# Editing a nanobody against a Phenylobacterium glutathione peroxidase

The site on this target, a glutathione peroxidase from an unclassified Phenylobacterium (possibly one domain of it), posed a mixed chemical problem. Hydrophobic side chains lay beside glutamates, polar loops and exposed backbone, so a binder had to cover nonpolar surface while satisfying the polar groups around it. All structures and binding outcomes here were computed, and none was measured in an assay.

Target sequence: MSEETPPALPDRLSVDPNSPYYDADVLQRNVGVRFKGQDKTNVEEYCVSEGWVRLAVGNSKDRHGNALTMKLQGPVEPYYREG

Starting nanobody sequence: EVQLVESGGGLVQAGDSLRLSCTASGRLSDTYSIAWFRQAPGKEREFVSVIRWSDRLTDYADSVRGRFSISADSAKNTVYLQMNSLKPEDTAVYYCAVDLRRVIGLSYEEELYSHWGQGTQVTVSS

Co-folded model of the target and the binder:
């Protein structure tokens, strides 16, 4: 566990370990994501500079077996949630 | 593949405590979250509490915060829900669920959960 000041939240963050934007140190913290000023709890990836979030669409898969996602454009504000 | 068995439900009086258990069969990945949901008769199933397996990060629905506590015992592959100061409105079937799809933060939405137990009844009389 880390009790020190957490790292700065990256511009882009993904839960996919195969993504270059995967960051286990950040992800193991209590990260929240606001999108268009409202908390979103189904975010798999965000990018602040490009202004989008990628949302999980439940556990559904497309016809190729890939997990369904939805990408929405808008202002993104990641933050560390208080316990 | 993963099967979940809840236990510990029952009939109690308002103000009592009760501890639910959820035991998983099979291996749990570090990326899994385990949650409790509940459904009262005639109502939608609602989030109660979640624990992230890898680091034990937890959260609770506002209606139970301060009264319920979720914990995990990895040696027993088991998650517990300690329910204190029970109220009649806590009456419900309690379901344990595990998600296999990770999101940033914690998994609050039932649609993210792929495997569910069959539920255990908790009844709180006044």

Numbering is sequential along each chain, not an antibody scheme, and residues belong to the binder unless assigned to the target. Each design was made from the running best and compared with it. Edits were carried forward only where stated.

## Aspartate in place of Glu109, alanine in place of Tyr113

In CDR3, Glu109 hydrogen-bonded to target Thr41, and the Tyr113 backbone to target Asn59. The pair of edits was predicted to be favorable for binding and was carried forward. Both bonds survived, suggesting that neither required the larger side chain, while Arg52 stopped packing on target Gln28. These contacts did not explain the gain.

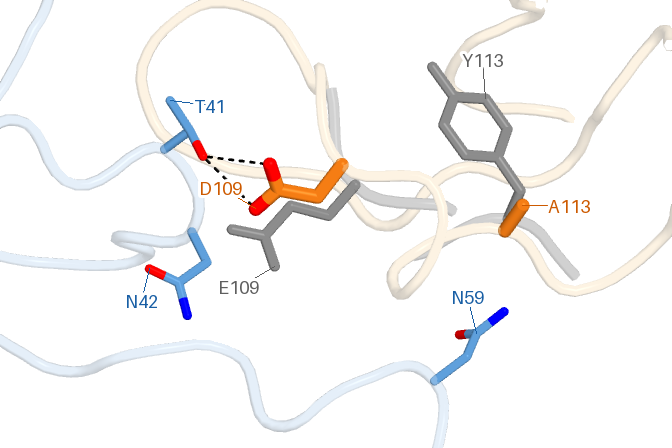
Aspartate at 109 and alanine at 113 with target Thr41, Asn42 and Asn59 (old side chains gray, new orange, target blue). The close-ups each come from a single predicted structure, whose polar contacts are dashed; a bond that most other predictions lack is treated as absent in the text.

## Valine in place of Ile34, asparagine in place of Asp55

Ile34 in CDR1 had no steady target contact, and Asp55 in CDR2 grazed target Gln28. In this variant, predicted recognition was better, and it became the running best. Val34 made no steady contact either, but Asn55 hydrogen-bonded to the target Gln28 backbone. An amide can donate to a carbonyl where a carboxylate cannot, a plausible but unisolated source of the gain.

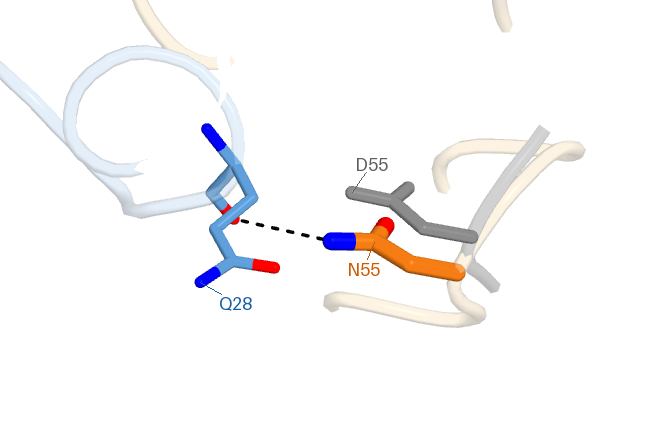
Asparagine in place of Asp55, with target Gln28.

## Phenylalanine in place of Val103, threonine in place of Ser114

In CDR3, Val103 rested against target Asn42, and Ser114 by now only brushed target Asn59. Modelled engagement was greatly reduced relative to the running best. Phe103 additionally reached target Glu44 and Ala56, and Thr114 remained peripheral. The ring may have crowded the surface used by Arg101, but the contacts gave no clear cause.

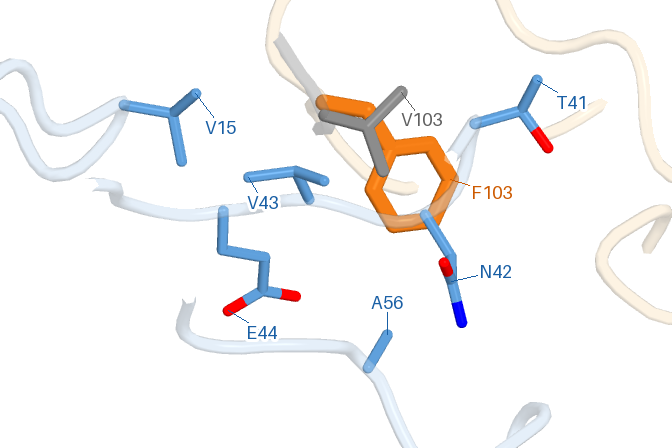
Phenylalanine in place of Val103, with target Asn42, Glu44 and Ala56.

## Threonine in place of Asn55 and Asp59, leucine in place of Gly105

Asn55 bonded to the target Gln28 backbone, Asp59 in CDR2 grazed target Asn30, and Gly105 in CDR3 skimmed target residues 29 to 31. The edits seemed to hurt predicted binding badly. No reliable pose emerged. Leucine may not have fitted where glycine approached the target, although either threonine could have contributed.

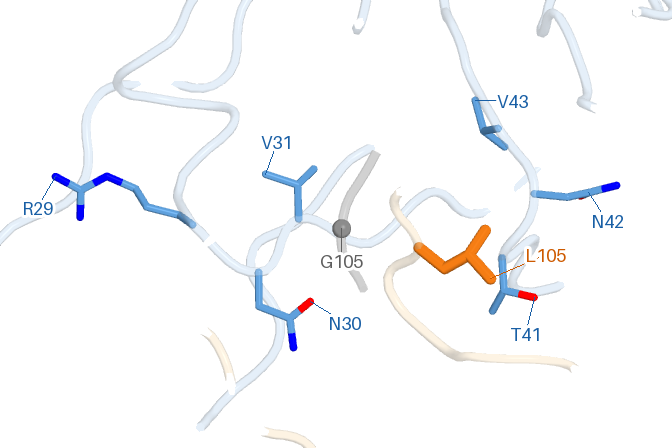
Leucine in place of Gly105, laid onto the earlier pose, with target Arg29, Asn30 and Val31.

## Histidine in place of Asp59, methionine in place of Ile104

Asp59 was marginal, whereas Ile104 in CDR3 packed against target Leu13, Val15, Val31 and residues 43 to 46, and shared a backbone hydrogen bond with target Val43. The combination was predicted to be strongly unfavorable. The complex could not be placed with confidence. Flexible, unbranched methionine perhaps suited this hydrophobic pocket less well, though histidine was not tested separately.

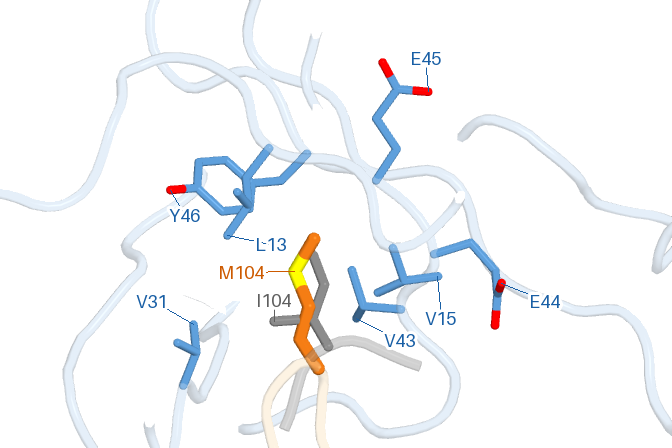
Methionine in place of Ile104, with target Leu13, Val15, Val31, Val43 and Tyr46.

## Asparagine in place of Ile104, glutamine in place of Ser114

Ile104 occupied the pocket, and Ser114 lay lightly against target Asn59. Computed recognition was far poorer, with no dependable pose. Burying an amide among nonpolar side chains is costly, which made Asn104 the likelier cause.

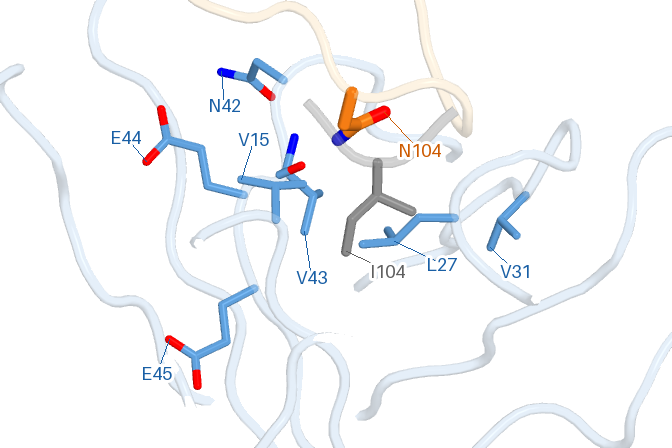
Asparagine in place of Ile104, laid onto the earlier pose, with target Val15, Val31 and Val43.

## Aspartate in place of Asn55, tryptophan in place of Tyr108

Asn55 bonded to the target Gln28 backbone, while Tyr108 in CDR3 hydrogen-bonded to target Asn30 and packed on target Thr41 and Arg81. Predicted engagement fell far below the running best. Asp55 and Trp108 only grazed target Gln28 and Thr41, respectively, and Leu106 stopped packing on target Asn30. Losing both hydrogen bonds probably mattered, since aspartate lacks the amide donor and tryptophan the hydroxyl.

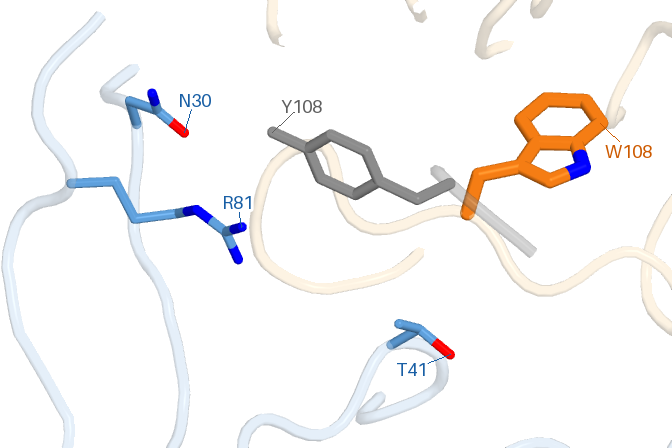
Tryptophan in place of Tyr108, with target Asn30, Thr41 and Arg81.

## Alanine in place of Thr58, glutamate in place of Leu100, leucine in place of Ile104

Thr58 in CDR2 and Leu100 in CDR3 lacked steady target contacts, while Ile104 filled the pocket. The edits seemed to help predicted binding, and all were carried forward. Leu104 kept the hydrophobic contacts and backbone bond but no longer touched target Glu44 or Glu45. New hydrogen bonds joined Arg101 to the target Val57 backbone and the Gly105 backbone to that of target Val31. Leucine may have seated the loop better, although Ala58 and Glu100, still without steady contacts, could have acted indirectly.

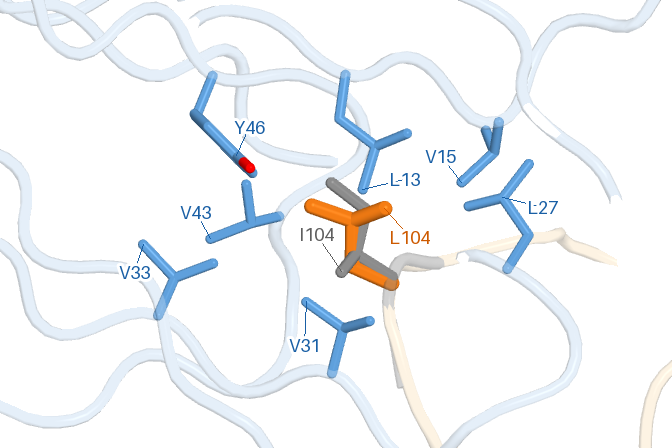
Leucine in place of Ile104, with target Leu13, Val15, Val31, Val43 and Tyr46.

## Threonine in place of Val103, aspartate in place of Gly105

Val103 lay against target Asn42, and Gly105 paired with the target Val31 backbone. These edits were computed to be highly unfavorable. Both contacts persisted, and Asp105 reached target Thr41, but Arg52, Arg101 and Tyr108 lost hydrogen bonds to target Gln28, Val57 and Asn30, respectively. Added polarity on either side of Leu104 may have unsettled the loop.

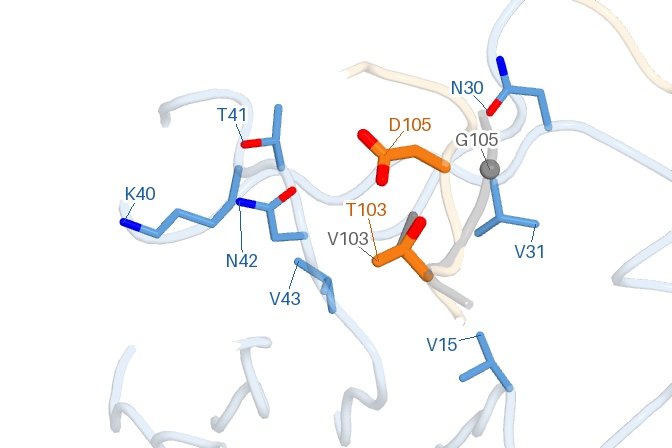
Threonine at 103 and aspartate at 105, with target Val31, Thr41 and Asn42.

## Asparagine in place of Arg101, methionine in place of Arg102

In CDR3, Arg101 formed a salt bridge with target Glu44, packed on target Ala56 and Ala67, and bonded to the backbone of target Val57, Gly58 and Leu68. Arg102 leaned on target Val15. Modelled recognition was much poorer, and the pose was uncertain. Short, neutral asparagine presumably could not reproduce the Arg101 network.

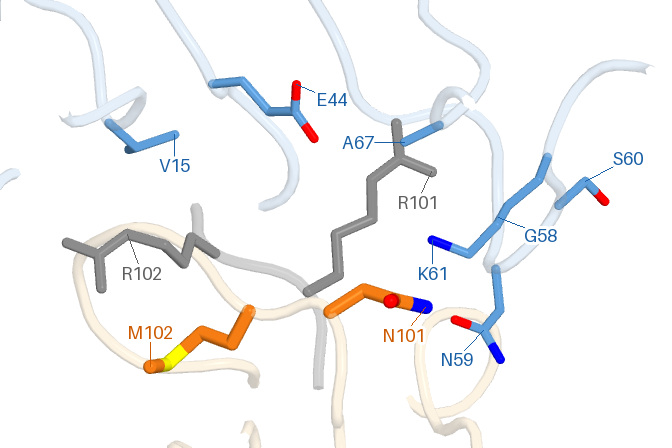
Asparagine at 101 and methionine at 102, laid onto the earlier pose, with target Val15, Glu44, Gly58 and Ala67.

## Lysine in place of Arg101, serine in place of Tyr108, glycine in place of Leu112

Arg101 held its polar network, Tyr108 met target Asn30, Thr41 and Arg81, and Leu112 in CDR3 covered target Asn42 and Gly58. Predicted engagement dropped sharply. The pose shifted, all three new residues made only glancing contact, and Arg52 lost its bond to target Gln28. Lysine formed no salt bridge, suggesting that charge alone was insufficient, though the two truncations confounded this reading.

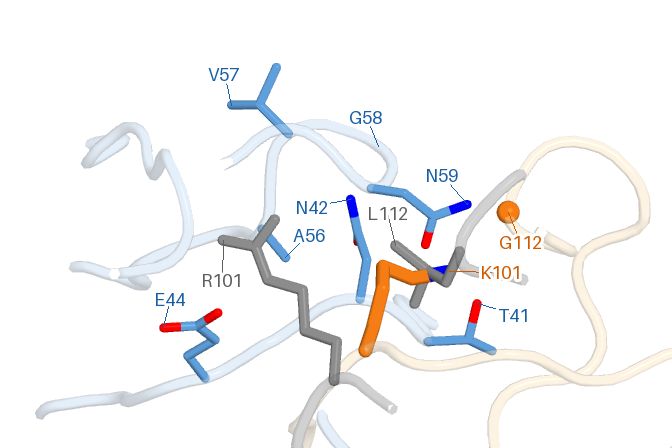
Lysine at 101 and glycine at 112, with target Asn42, Glu44, Ala56 and Gly58.

## Tyrosine in place of Arg102, proline in place of Leu104, threonine in place of Tyr108

Arg102 touched target Val15, Leu104 filled the pocket and paired with the target Val43 backbone, and Tyr108 bonded to target Asn30. The edits appeared to damage modelled binding severely. No credible pose resulted. Proline lacks a backbone NH and restricts the chain, so it may have broken the pairing, while threonine removed the ring at 108.

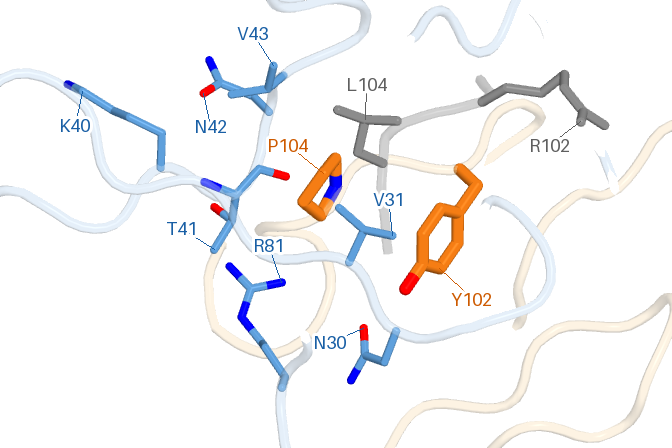
Proline at 104 and tyrosine at 102, laid onto the earlier pose, with target Val31, Asn42 and Val43.

## Arginine in place of Leu106, tyrosine in place of Ser114

Leu106 in CDR3 packed on target Asn30 and bonded to it through its own backbone, while Ser114 grazed target Asn59. The pair was predicted to be very unfavorable. With no trustworthy pose, the cause remained open, though a new positive charge near target Arg81 was one possibility.

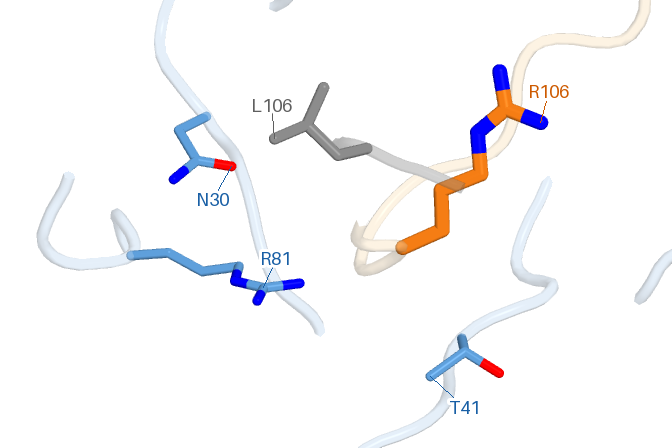
Arginine in place of Leu106, with target Asn30, Thr41 and Arg81.

## Methionine in place of Arg101, asparagine in place of Leu112

Arg101 linked target Glu44 to nearby target backbone, and Leu112 covered target Asn42 and Gly58. In this variant, computed recognition was far poorer. Met101 packed on target Gly58 and Asn59 without polar bonds, and Asn112 made only faint contact. As with asparagine and lysine at 101, the missing guanidinium was a likely factor.

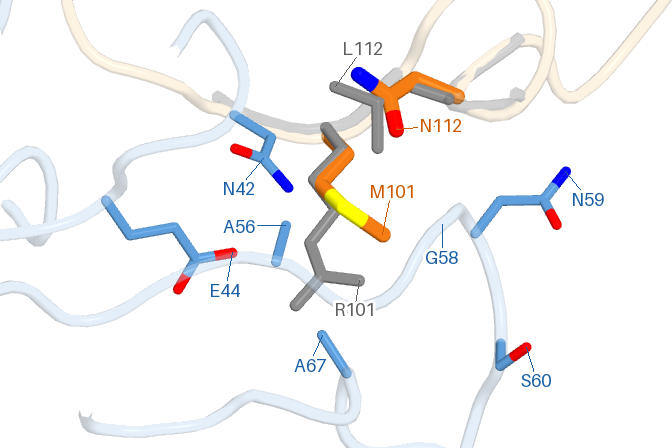
Methionine at 101 and asparagine at 112, with target Asn42, Glu44, Gly58 and Asn59.

## Methionine in place of Leu106, alanine in place of Glu111, tyrosine in place of Leu112

Leu106 held target Asn30, Glu111 in CDR3 brushed target Gly58 and Asn59, and Leu112 lay on target Asn42 and Gly58. Modelled engagement was greatly reduced. Tyr112 exchanged target Gly58 for packing and a hydrogen bond at target Ala56, but Met106 scarcely reached target Asn30 and Ala111 had no steady contact. The loosened hold on target Asn30 may have outweighed the additions.

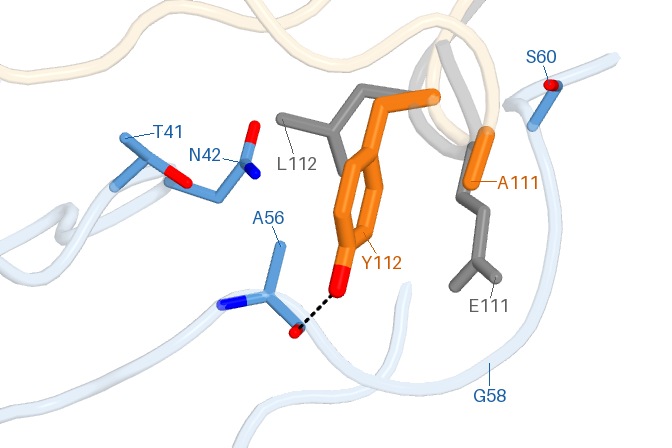
Tyrosine at 112 and alanine at 111, with target Asn42, Ala56 and Gly58.

## Glutamine in place of Asn55, threonine in place of Val103

Asn55 bonded to the target Gln28 backbone, and Val103 packed on target Asn42. The edits seemed to hurt predicted binding greatly. Gln55 lost the bond, perhaps through its extra length. Thr103 kept its packing, but Arg52, Arg101 and Gly105 lost bonds to target Gln28, Val57 and Val31, respectively. The first two losses had also accompanied the earlier Thr103 design, implicating threonine without isolating it.

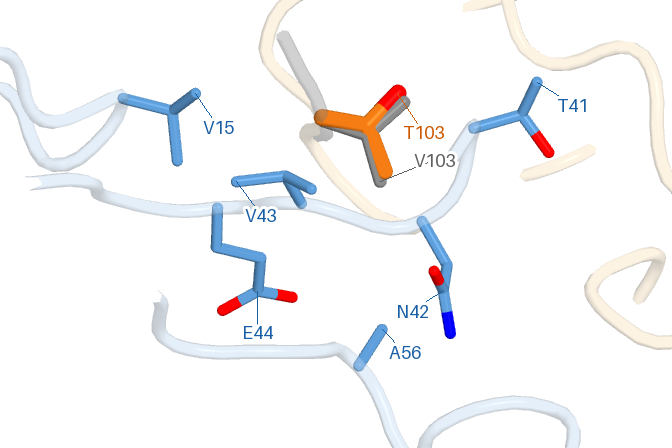
Threonine in place of Val103, with target Val15, Asn42 and Val43.

## The final design and what the target favors

The best design overall carried Val34, Asn55, Ala58, Glu100, Leu104, Asp109 and Ala113. It had a confident modelled interface and was predicted to bind far better than the start.

Final nanobody sequence: EVQLVESGGGLVQAGDSLRLSCTASGRLSDTYSVAWFRQAPGKEREFVSVIRWSNRLADYADSVRGRFSISADSAKNTVYLQMNSLKPEDTAVYYCAVDERRVLGLSYDEELASHWGQGTQVTVSS

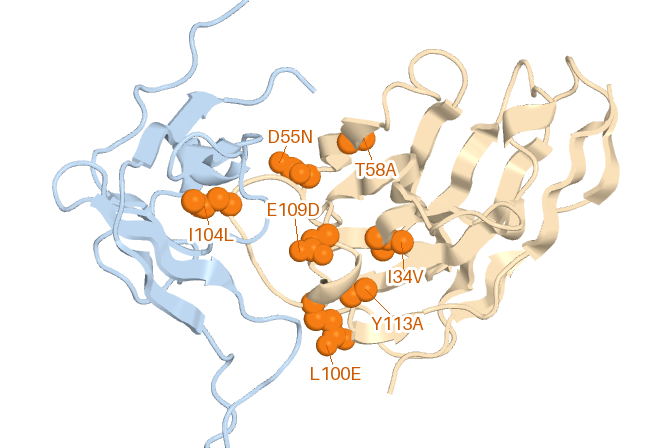
The final complex, with the target pale blue, the binder pale orange and side chains differing from the start as orange spheres.

The predictions favored an interface led by CDR3. Position 104 called for a branched aliphatic side chain, leucine or isoleucine, against target Leu13, Val15, Val31, Val43 and Tyr46, with its backbone free to pair with target Val43. Position 101 called for arginine, bridging target Glu44 and bonding to nearby backbone. Small, nonpolar Val103 and Gly105 flanked the pocket, Leu106 and Tyr108 held target Asn30, and Leu112 covered target Asn42 and Gly58. In CDR2, Arg52 and the short amide of Asn55 engaged the target backbone at Leu27 and Gln28.

The predictions argued against replacing Arg101 or Tyr108, against polar, unbranched or proline residues at 104, and against bulk or polarity at 103 and 105. New contacts did not make up for lost hydrogen bonds. Because every design combined edits, these position-level preferences remained inferences.